Scientist: The target is the Bacillaceae UPF0738 protein GK0828: MNEKWIVERVEREGGRLWLYVNDAPVPLARVTPKRHMLVDSDALAFAYILETDDRFLYVMIPKPWWPELKAALDAKEPVWLRCGERTLELEQFHDELSYLLENIRGNANYGEALEQAVQDVFFEQ

The starting nanobody, numbered sequentially rather than by an antibody scheme, is: EVQLVESGGGLVQPGGSLTLSCAASGFTFSSHRMAWYRQAPGKKRELVAGITLKGTAEYMDSVKGRFTISRDNAKNSVYLQMNSLRAEDTAVYYCATILPIGGNLKDVWGQGTLVTVSS

The two are predicted to dock like this:
């Protein structure tokens, strides 16, 4: 659905983790970070929630980018969304991601594939 | 239990009209954007129309001016009025939304209703 904005490129630069989306159907100036994260267990992706006046939008971060998330989490790097020349900090990202990771850890209700993927990337030595 | 149940599909001649309905239950309907998708045989499922909480509608280009999406929050229902139907509109039509369920973001689909446009 067009409410899901799939992150297509990630870059660690300038002490920040940059998440790039190309085809935002709503200008970033019209969204606010909701300071909340969910997971899409079927897609193996984290979702950061953005809010507009009439819908939620979801910044989707698929598993191929999770090693960079882990690196940014460990280095305490702020996470920023970029679409063209517009940028937006994803506030509370690390707190929300950490809380979500602990909720998934060891919890079969999220499904075995998600639980294993989270364990492999975020909780290996 | 979250459910979306579509109805109103059938066989119609080119140039004809149909109204599709989708009854929703198990979530706060008025708080969510709703959408109609369709899937023709051998093709990917595609967005046909969406409607926001405040009733703002969006349409794919090929149906603009022919299809109208609407919602009735008192009946937990979304509708698709399809006019000036063409053979390429033949598909299974699905009602859909995105919901958080227990910390998990889920795509929710109905079972679909078949629309056949044939002379």
């Amino acid at each position: 659905m067009n409410e899901k904005w799939i992150v297509e490129r990630v870059e660690r630069e300038g002490g920040r983790l940059w998440l790039y989306v190309n085809d935002a159907p709503v200008p970033l100036a019209r969204v606010t970070p909701k300071r909340h994260m969910l997971v899409d267990s079927d897609a193996l992706a984290f979702a950061y929630i953005l809010e507009t006046d009439d819908r939620f939008l979801y910044v989707m971060i698929p598993k191929p980018w999770w090693p960079e998330l882990k690196a940014a989490l460990d280095a305490k790097e702020p996470v920023w969304l970029r679409c063209g020349e517009r940028t937006l900090e994803l506030e509370q990202f690390h707190d929300e991601l950490s809380y979500l990771l602990e909720n998934i850890r060891g919890n079969a209700n999220y499904g075995e594939a998600l639980e294993q993927a989270v364990q492999d990337v975020f909780f290996e030595q | 239990e979250v459910q979306l149940v579509e109805s109103g599909g059938g066989l119609v001649q080119p140039g004809g009209s149909l109204t599709l309905s989708c009854a929703a239950s198990g979530f706060t309907f008025s708080s969510h954007r709703m959408a109609w998708y369709r899937q023709a045989p051998g093709k990917k499922r595609e967005l046909v129309a969406g409607i926001t909480l405040k009733g703002t509608a969006e349409y794919m280009d090929s149906v603009k001016g022919r299809f109208t999406i609407s919602r009735d929050n008192a009946k937990n229902s979304v509708y698709l009025q399809m006019n000036s139907l063409r053979a390429e509109d033949t598909a299974v039509y699905y009602c859909a939304t995105i919901l958080p369920i227990g910390g998990n973001l889920k795509d929710v689909w109905g079972q679909g209703t078949l629309v056949t446009v044939s002379s």

Where does it sit?

Colleague: Across the target's strands and neighboring loops. CDR3 covers target L38, Y58 and M60 and pairs charges with K4 and D42. CDR1 meets target E3, and CDR2 the loop around D54. All structures and binding effects here are computed predictions, not laboratory measurements.

Scientist: What does S31->L/L53->R do to the binder?

Colleague: It is predicted to be helpful and becomes the current lead. In CDR2, R53 still rests against target D54, adding a salt bridge to E51 and hydrogen bonds to the loop backbone. In CDR1, L31 grazes target F56, and H32 now packs there. Arginine plausibly suits this acidic patch, though either mutation could contribute.

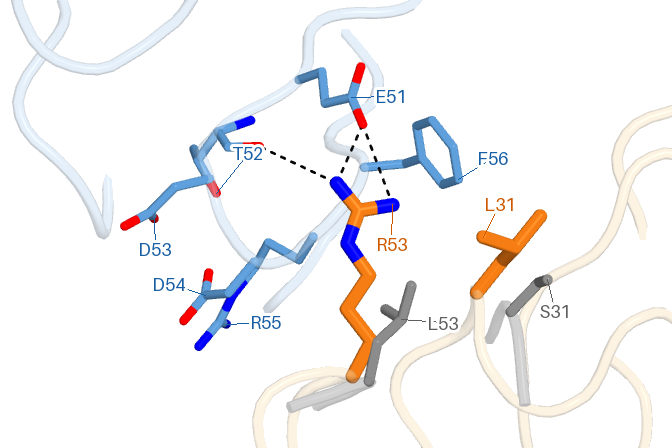
S31->L/L53->R near target E51, D54 and F56, with old side chains gray, new ones orange and target residues blue. In every panel, a dashed line is a polar contact in that particular model; the text counts only contacts that most of the models share.

Scientist: And E58->Y/N104->R?

Colleague: That mutant scores far below the current lead. Binder position 58 only brushes the target either way. In CDR3, R104 reaches target N109 and Y110 but gives up V39 and the S41 backbone hydrogen bond, perhaps a poor trade.

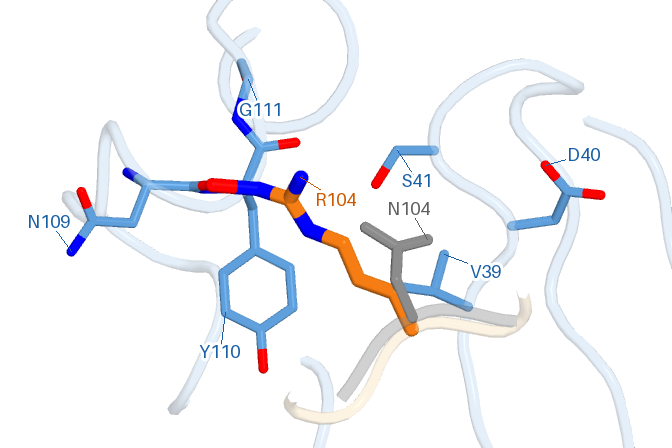
N104->R near target V39, S41, N109 and Y110.

Scientist: What about I98->E/N104->R?

Colleague: It is predicted to be very damaging, and no reliable pose emerges. Binder I98 normally lies against target K4 and Y58, where a carboxylate may be costly to bury, but R104 is also suspect.

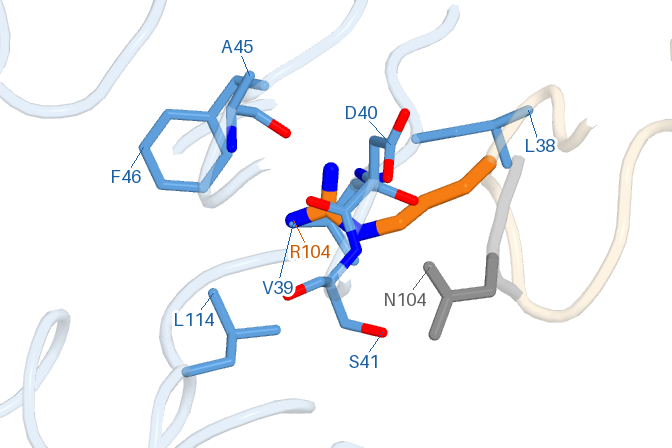
N104->R, overlaid on the earlier pose, near target V39 and S41.

Scientist: R33->N/P100->L?

Colleague: Far inferior by the score. In CDR1, N33 replaces a salt bridge to target E3 with a hydrogen bond. In CDR3, L100 meets target L38 as proline does. The lead's contacts with target F56 and E51 disappear, suggesting shifted loops.

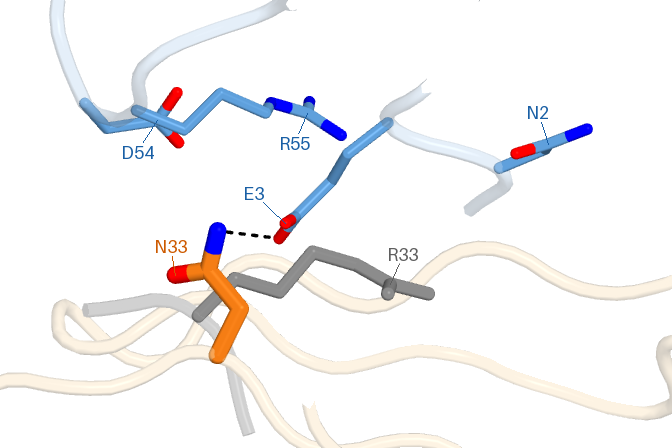
R33->N near target E3 and R55.

Scientist: How does R53->T/L105->Y fare?

Colleague: It scores far below the current lead, with no dependable placement. Threonine cannot form the salt bridge to target E51, and tyrosine may crowd the patch that binder L105 fills among target L38, Y58 and M60.

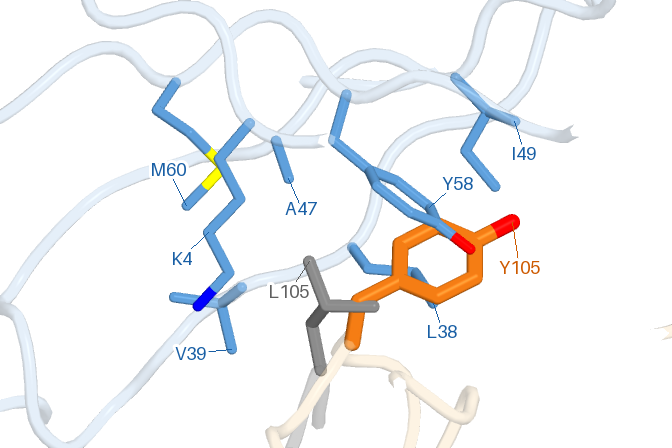
L105->Y, overlaid on the earlier pose, near target L38, Y58 and M60.

Scientist: And R33->T/R53->M?

Colleague: It is predicted to be harmless but no better, so the lead stays. T33 hydrogen-bonds to target E3, and M53 keeps the backbone bond to target D54. Both arginine salt bridges go, so either they are dispensable or the mutations offset each other.

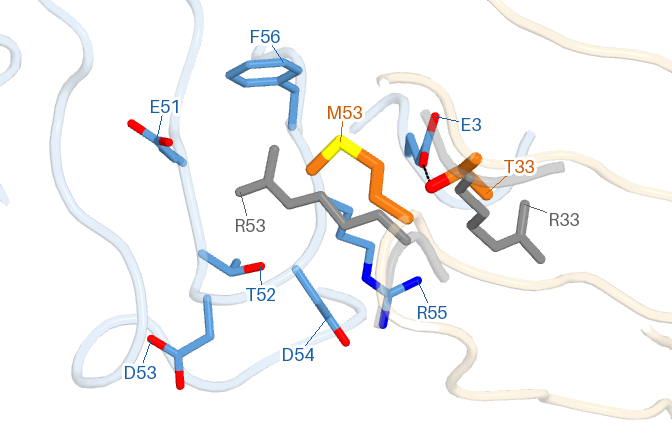
R33->T/R53->M near target E3, E51, D54 and R55.

Scientist: What of L31->T/I98->M?

Colleague: That pair is predicted to be very harmful. Position 31 still skims target F56. M98 adds contact with target E3, but binder D107 loses its salt bridge to target K4, possibly disturbed by the longer methionine.

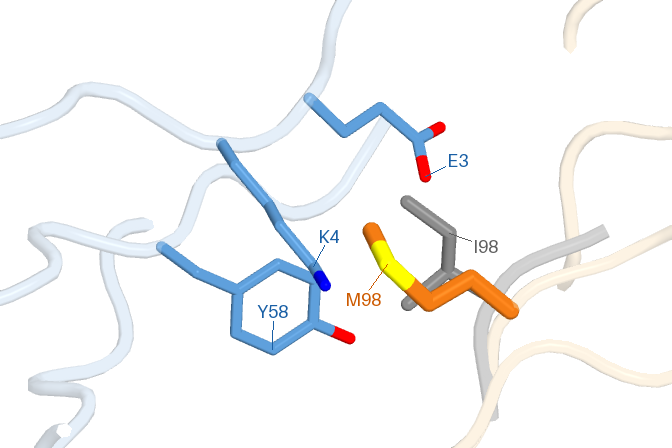
I98->M near target E3, K4 and Y58.

Scientist: P100->Y alone?

Colleague: It is inferior by the score. Y100 retains target L38, and the framework gains contacts around target M1, but H32 leaves target F56 and R53 leaves target E51. The bulky ring may tilt the binder.

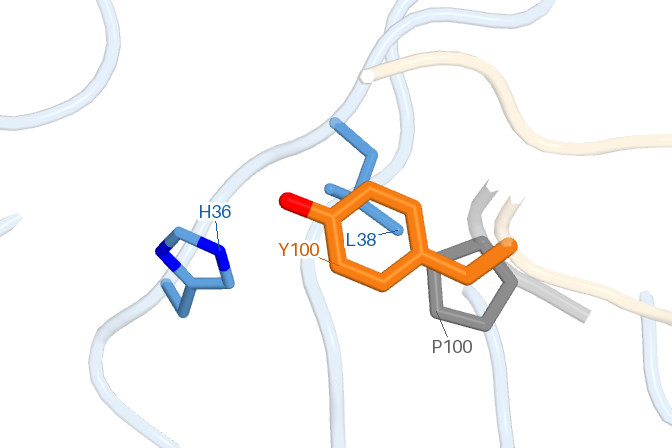
P100->Y near target H36 and L38.

Scientist: What happens with L105->Q/K106->R?

Colleague: The mutant scores far below the current lead, and its pose is uncertain. Arginine preserves the charge that pairs with target D42, so the likelier cause is polar glutamine on the hydrophobic patch, though the pair cannot prove it.

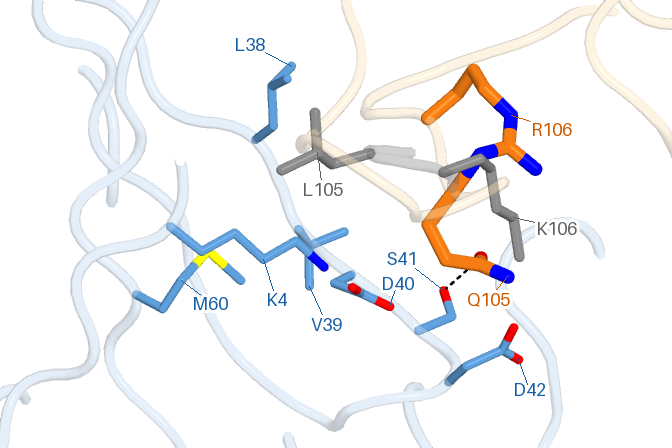
L105->Q/K106->R near target L38, D42 and M60.

Scientist: And K54->Y/I98->Y?

Colleague: It is predicted to be severely damaging, with no trustworthy pose to inspect. In the lead, K54 lies along target D53 and D54. Tyrosine removes a suitable charge there and may be too large at 98.

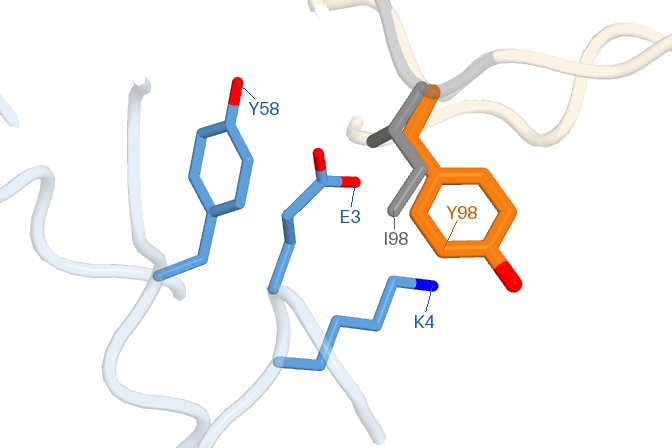
I98->Y, overlaid on the earlier pose, near target E3, K4 and Y58.

Scientist: P100->F?

Colleague: It scores below the current lead. Like tyrosine, it keeps target L38 while the contacts with target F56 and E51 vanish, so tyrosine's hydroxyl is probably not the problem.

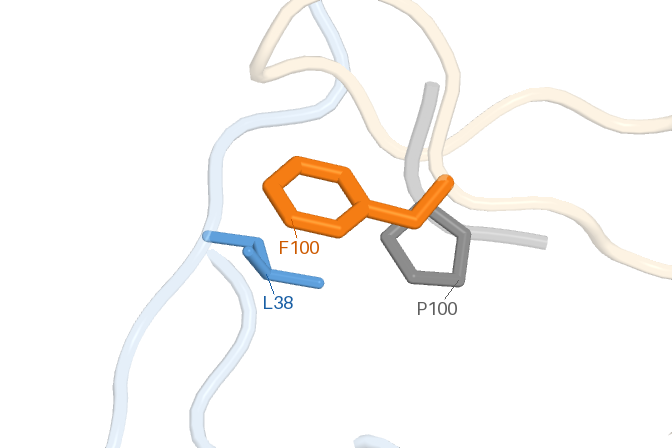
P100->F beside target L38.

Scientist: How about R33->E/R53->L?

Colleague: It is predicted to be tolerated, leaving the lead unchanged. E33 bridges to target R55 but sits near the like-charged E3, reversing arginine's situation. L53 loses target E51 yet keeps the D54 backbone bond. Either charge at 33 seems to meet both attraction and repulsion.

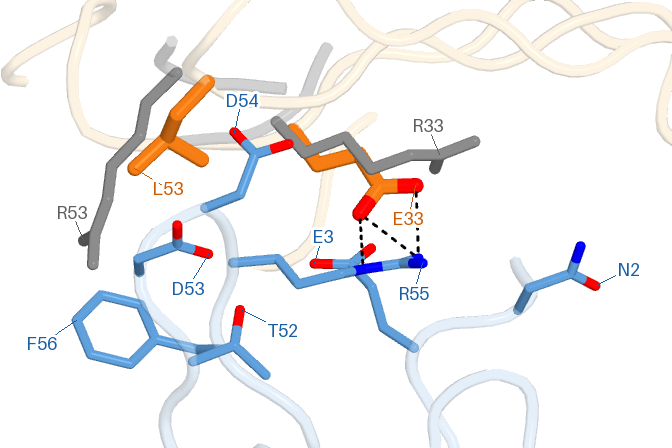
R33->E/R53->L near target E3, D54 and R55.

Scientist: And H32->Y/N104->D?

Colleague: This mutant is superior by the score and becomes the current lead. Y32 rests on target F56 as histidine does. D104 keeps both hydrogen bonds to target S41, though it loses V39 and sits near acidic D40. The larger ring may pack better, but the contacts don't clearly explain the gain.

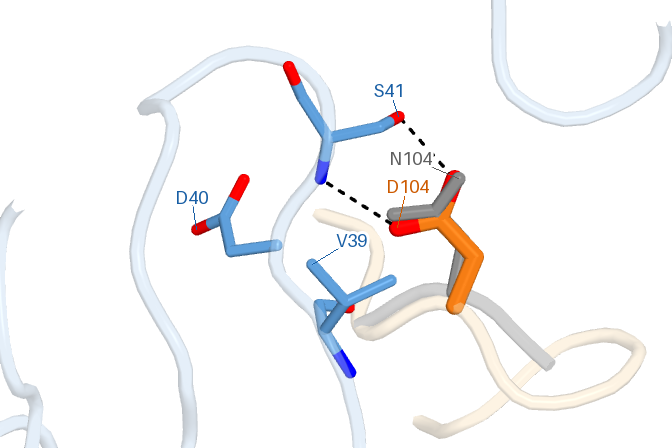
N104->D near target V39, D40 and S41.

Scientist: What does P100->M do?

Colleague: It is predicted to be harmful. Methionine reaches beyond target L38 to I49, F56 and Y58, while binder Y32 loses F56. Every replacement here costs that CDR1 contact, suggesting that compact, rigid proline lets both loops settle.

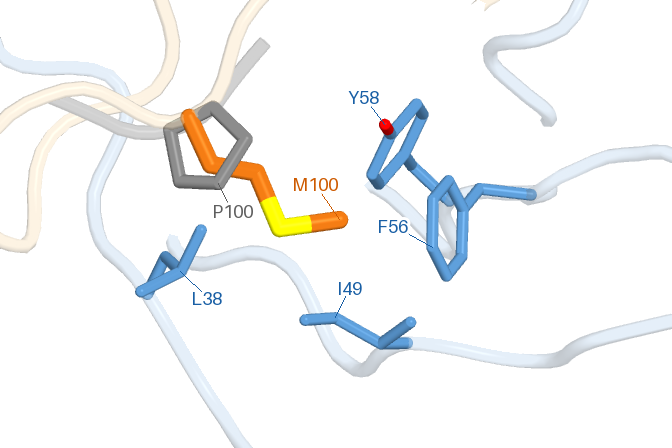
P100->M near target L38, I49, F56 and Y58.

Scientist: R33->T by itself?

Colleague: It is predicted to be advantageous and joins the current lead. T33 hydrogen-bonds to target E3 and touches M1, while binder K54 and T56 gain hydrogen bonds to target D54. A small neutral residue probably avoids repulsion from target R55. In the earlier pairing, R53->M may mask this benefit, although the background also differs.

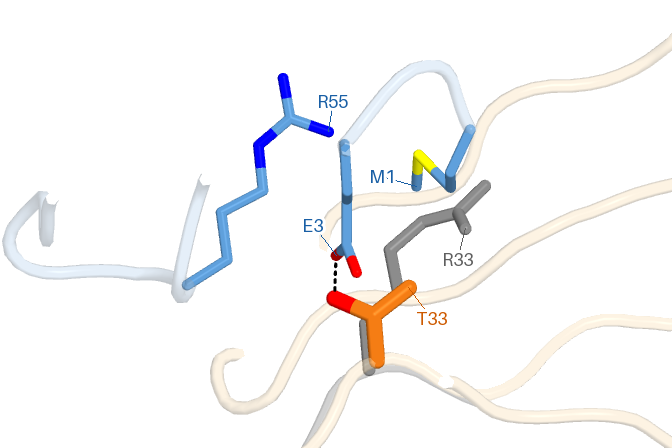
R33->T near target M1, E3 and R55.

Scientist: And I51->F/K106->L?

Colleague: Inferior by the score. CDR2 position 51 hardly reaches target M1 with either side chain. L106 forfeits the salt bridge to target D42, and D104 loses its bond to the target S41 backbone, so a loosened CDR3 is the likelier explanation.

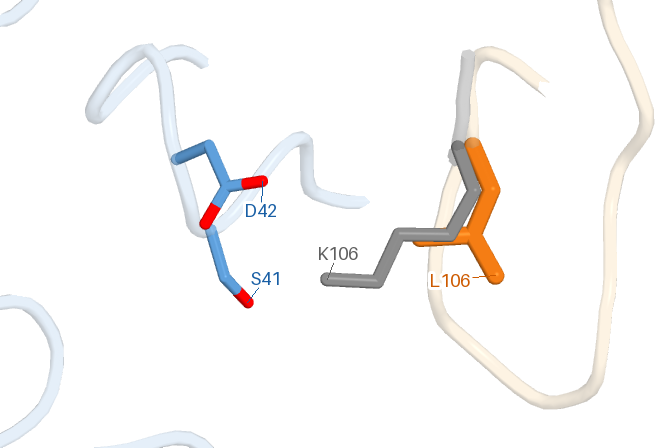
K106->L near target S41 and D42.

Scientist: What about L31->I/D107->T?

Colleague: It scores about level with the current lead and is not kept. I31 sits more firmly on target F56. T107 loses the salt bridge to target K4 but also sheds a like charge near D40, so the effects may cancel.

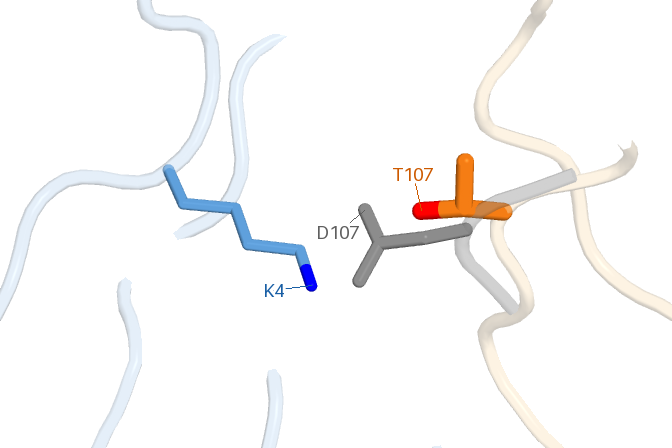
D107->T beside target K4.

Scientist: T52->V?

Colleague: It is predicted to be harmless, and the lead stands. Similarly shaped valine preserves CDR2's packing against target M1, D54 and R55. Hydrogen bonds to D54 from binder 52, 54 and 56 disappear, suggesting shape matters more here.

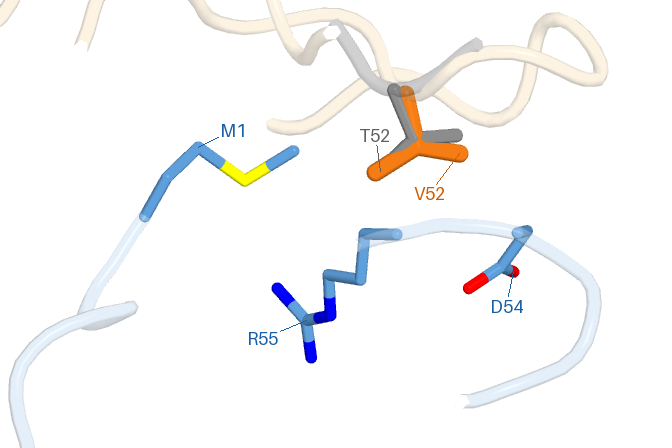
T52->V near target M1, D54 and R55.

Scientist: Which design is best overall?

Colleague: The one carrying S31->L/H32->Y/R33->T/L53->R/N104->D, which scores far above the start and has a confidently predicted interface: EVQLVESGGGLVQPGGSLTLSCAASGFTFSLYTMAWYRQAPGKKRELVAGITRKGTAEYMDSVKGRFTISRDNAKNSVYLQMNSLRAEDTAVYYCATILPIGGDLKDVWGQGTLVTVSS

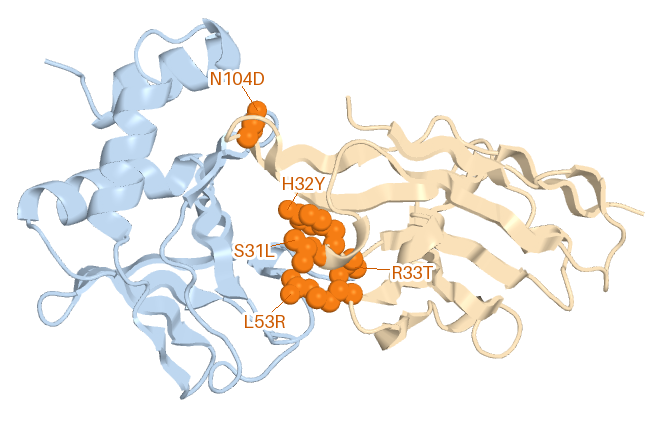
The final complex, with the target pale blue, the binder pale orange and mutated side chains as orange spheres.

Scientist: So what does this target want from a binder?

Colleague: The predictions favor a compact hydrophobic CDR3 core, with I98, P100 and L105 covering target L38, Y58 and M60, and the loop backbone pairing with target V39. Beside it, they favor a short hydrogen-bonding residue at 104 for target S41 and a positive charge at 106 for target D42.

In CDR1, they favor an aromatic at 32 against target F56 and small, neutral threonine at 33 near target E3 and R55. In CDR2, R53 and K54 complement the target's acidic E51, D53 and D54, though 52 and 53 allow some variation.

They argue against larger residues at 100 and, less certainly because those mutations come in pairs, against replacing I98 or L105, placing arginine at 104, or removing the charge at 106.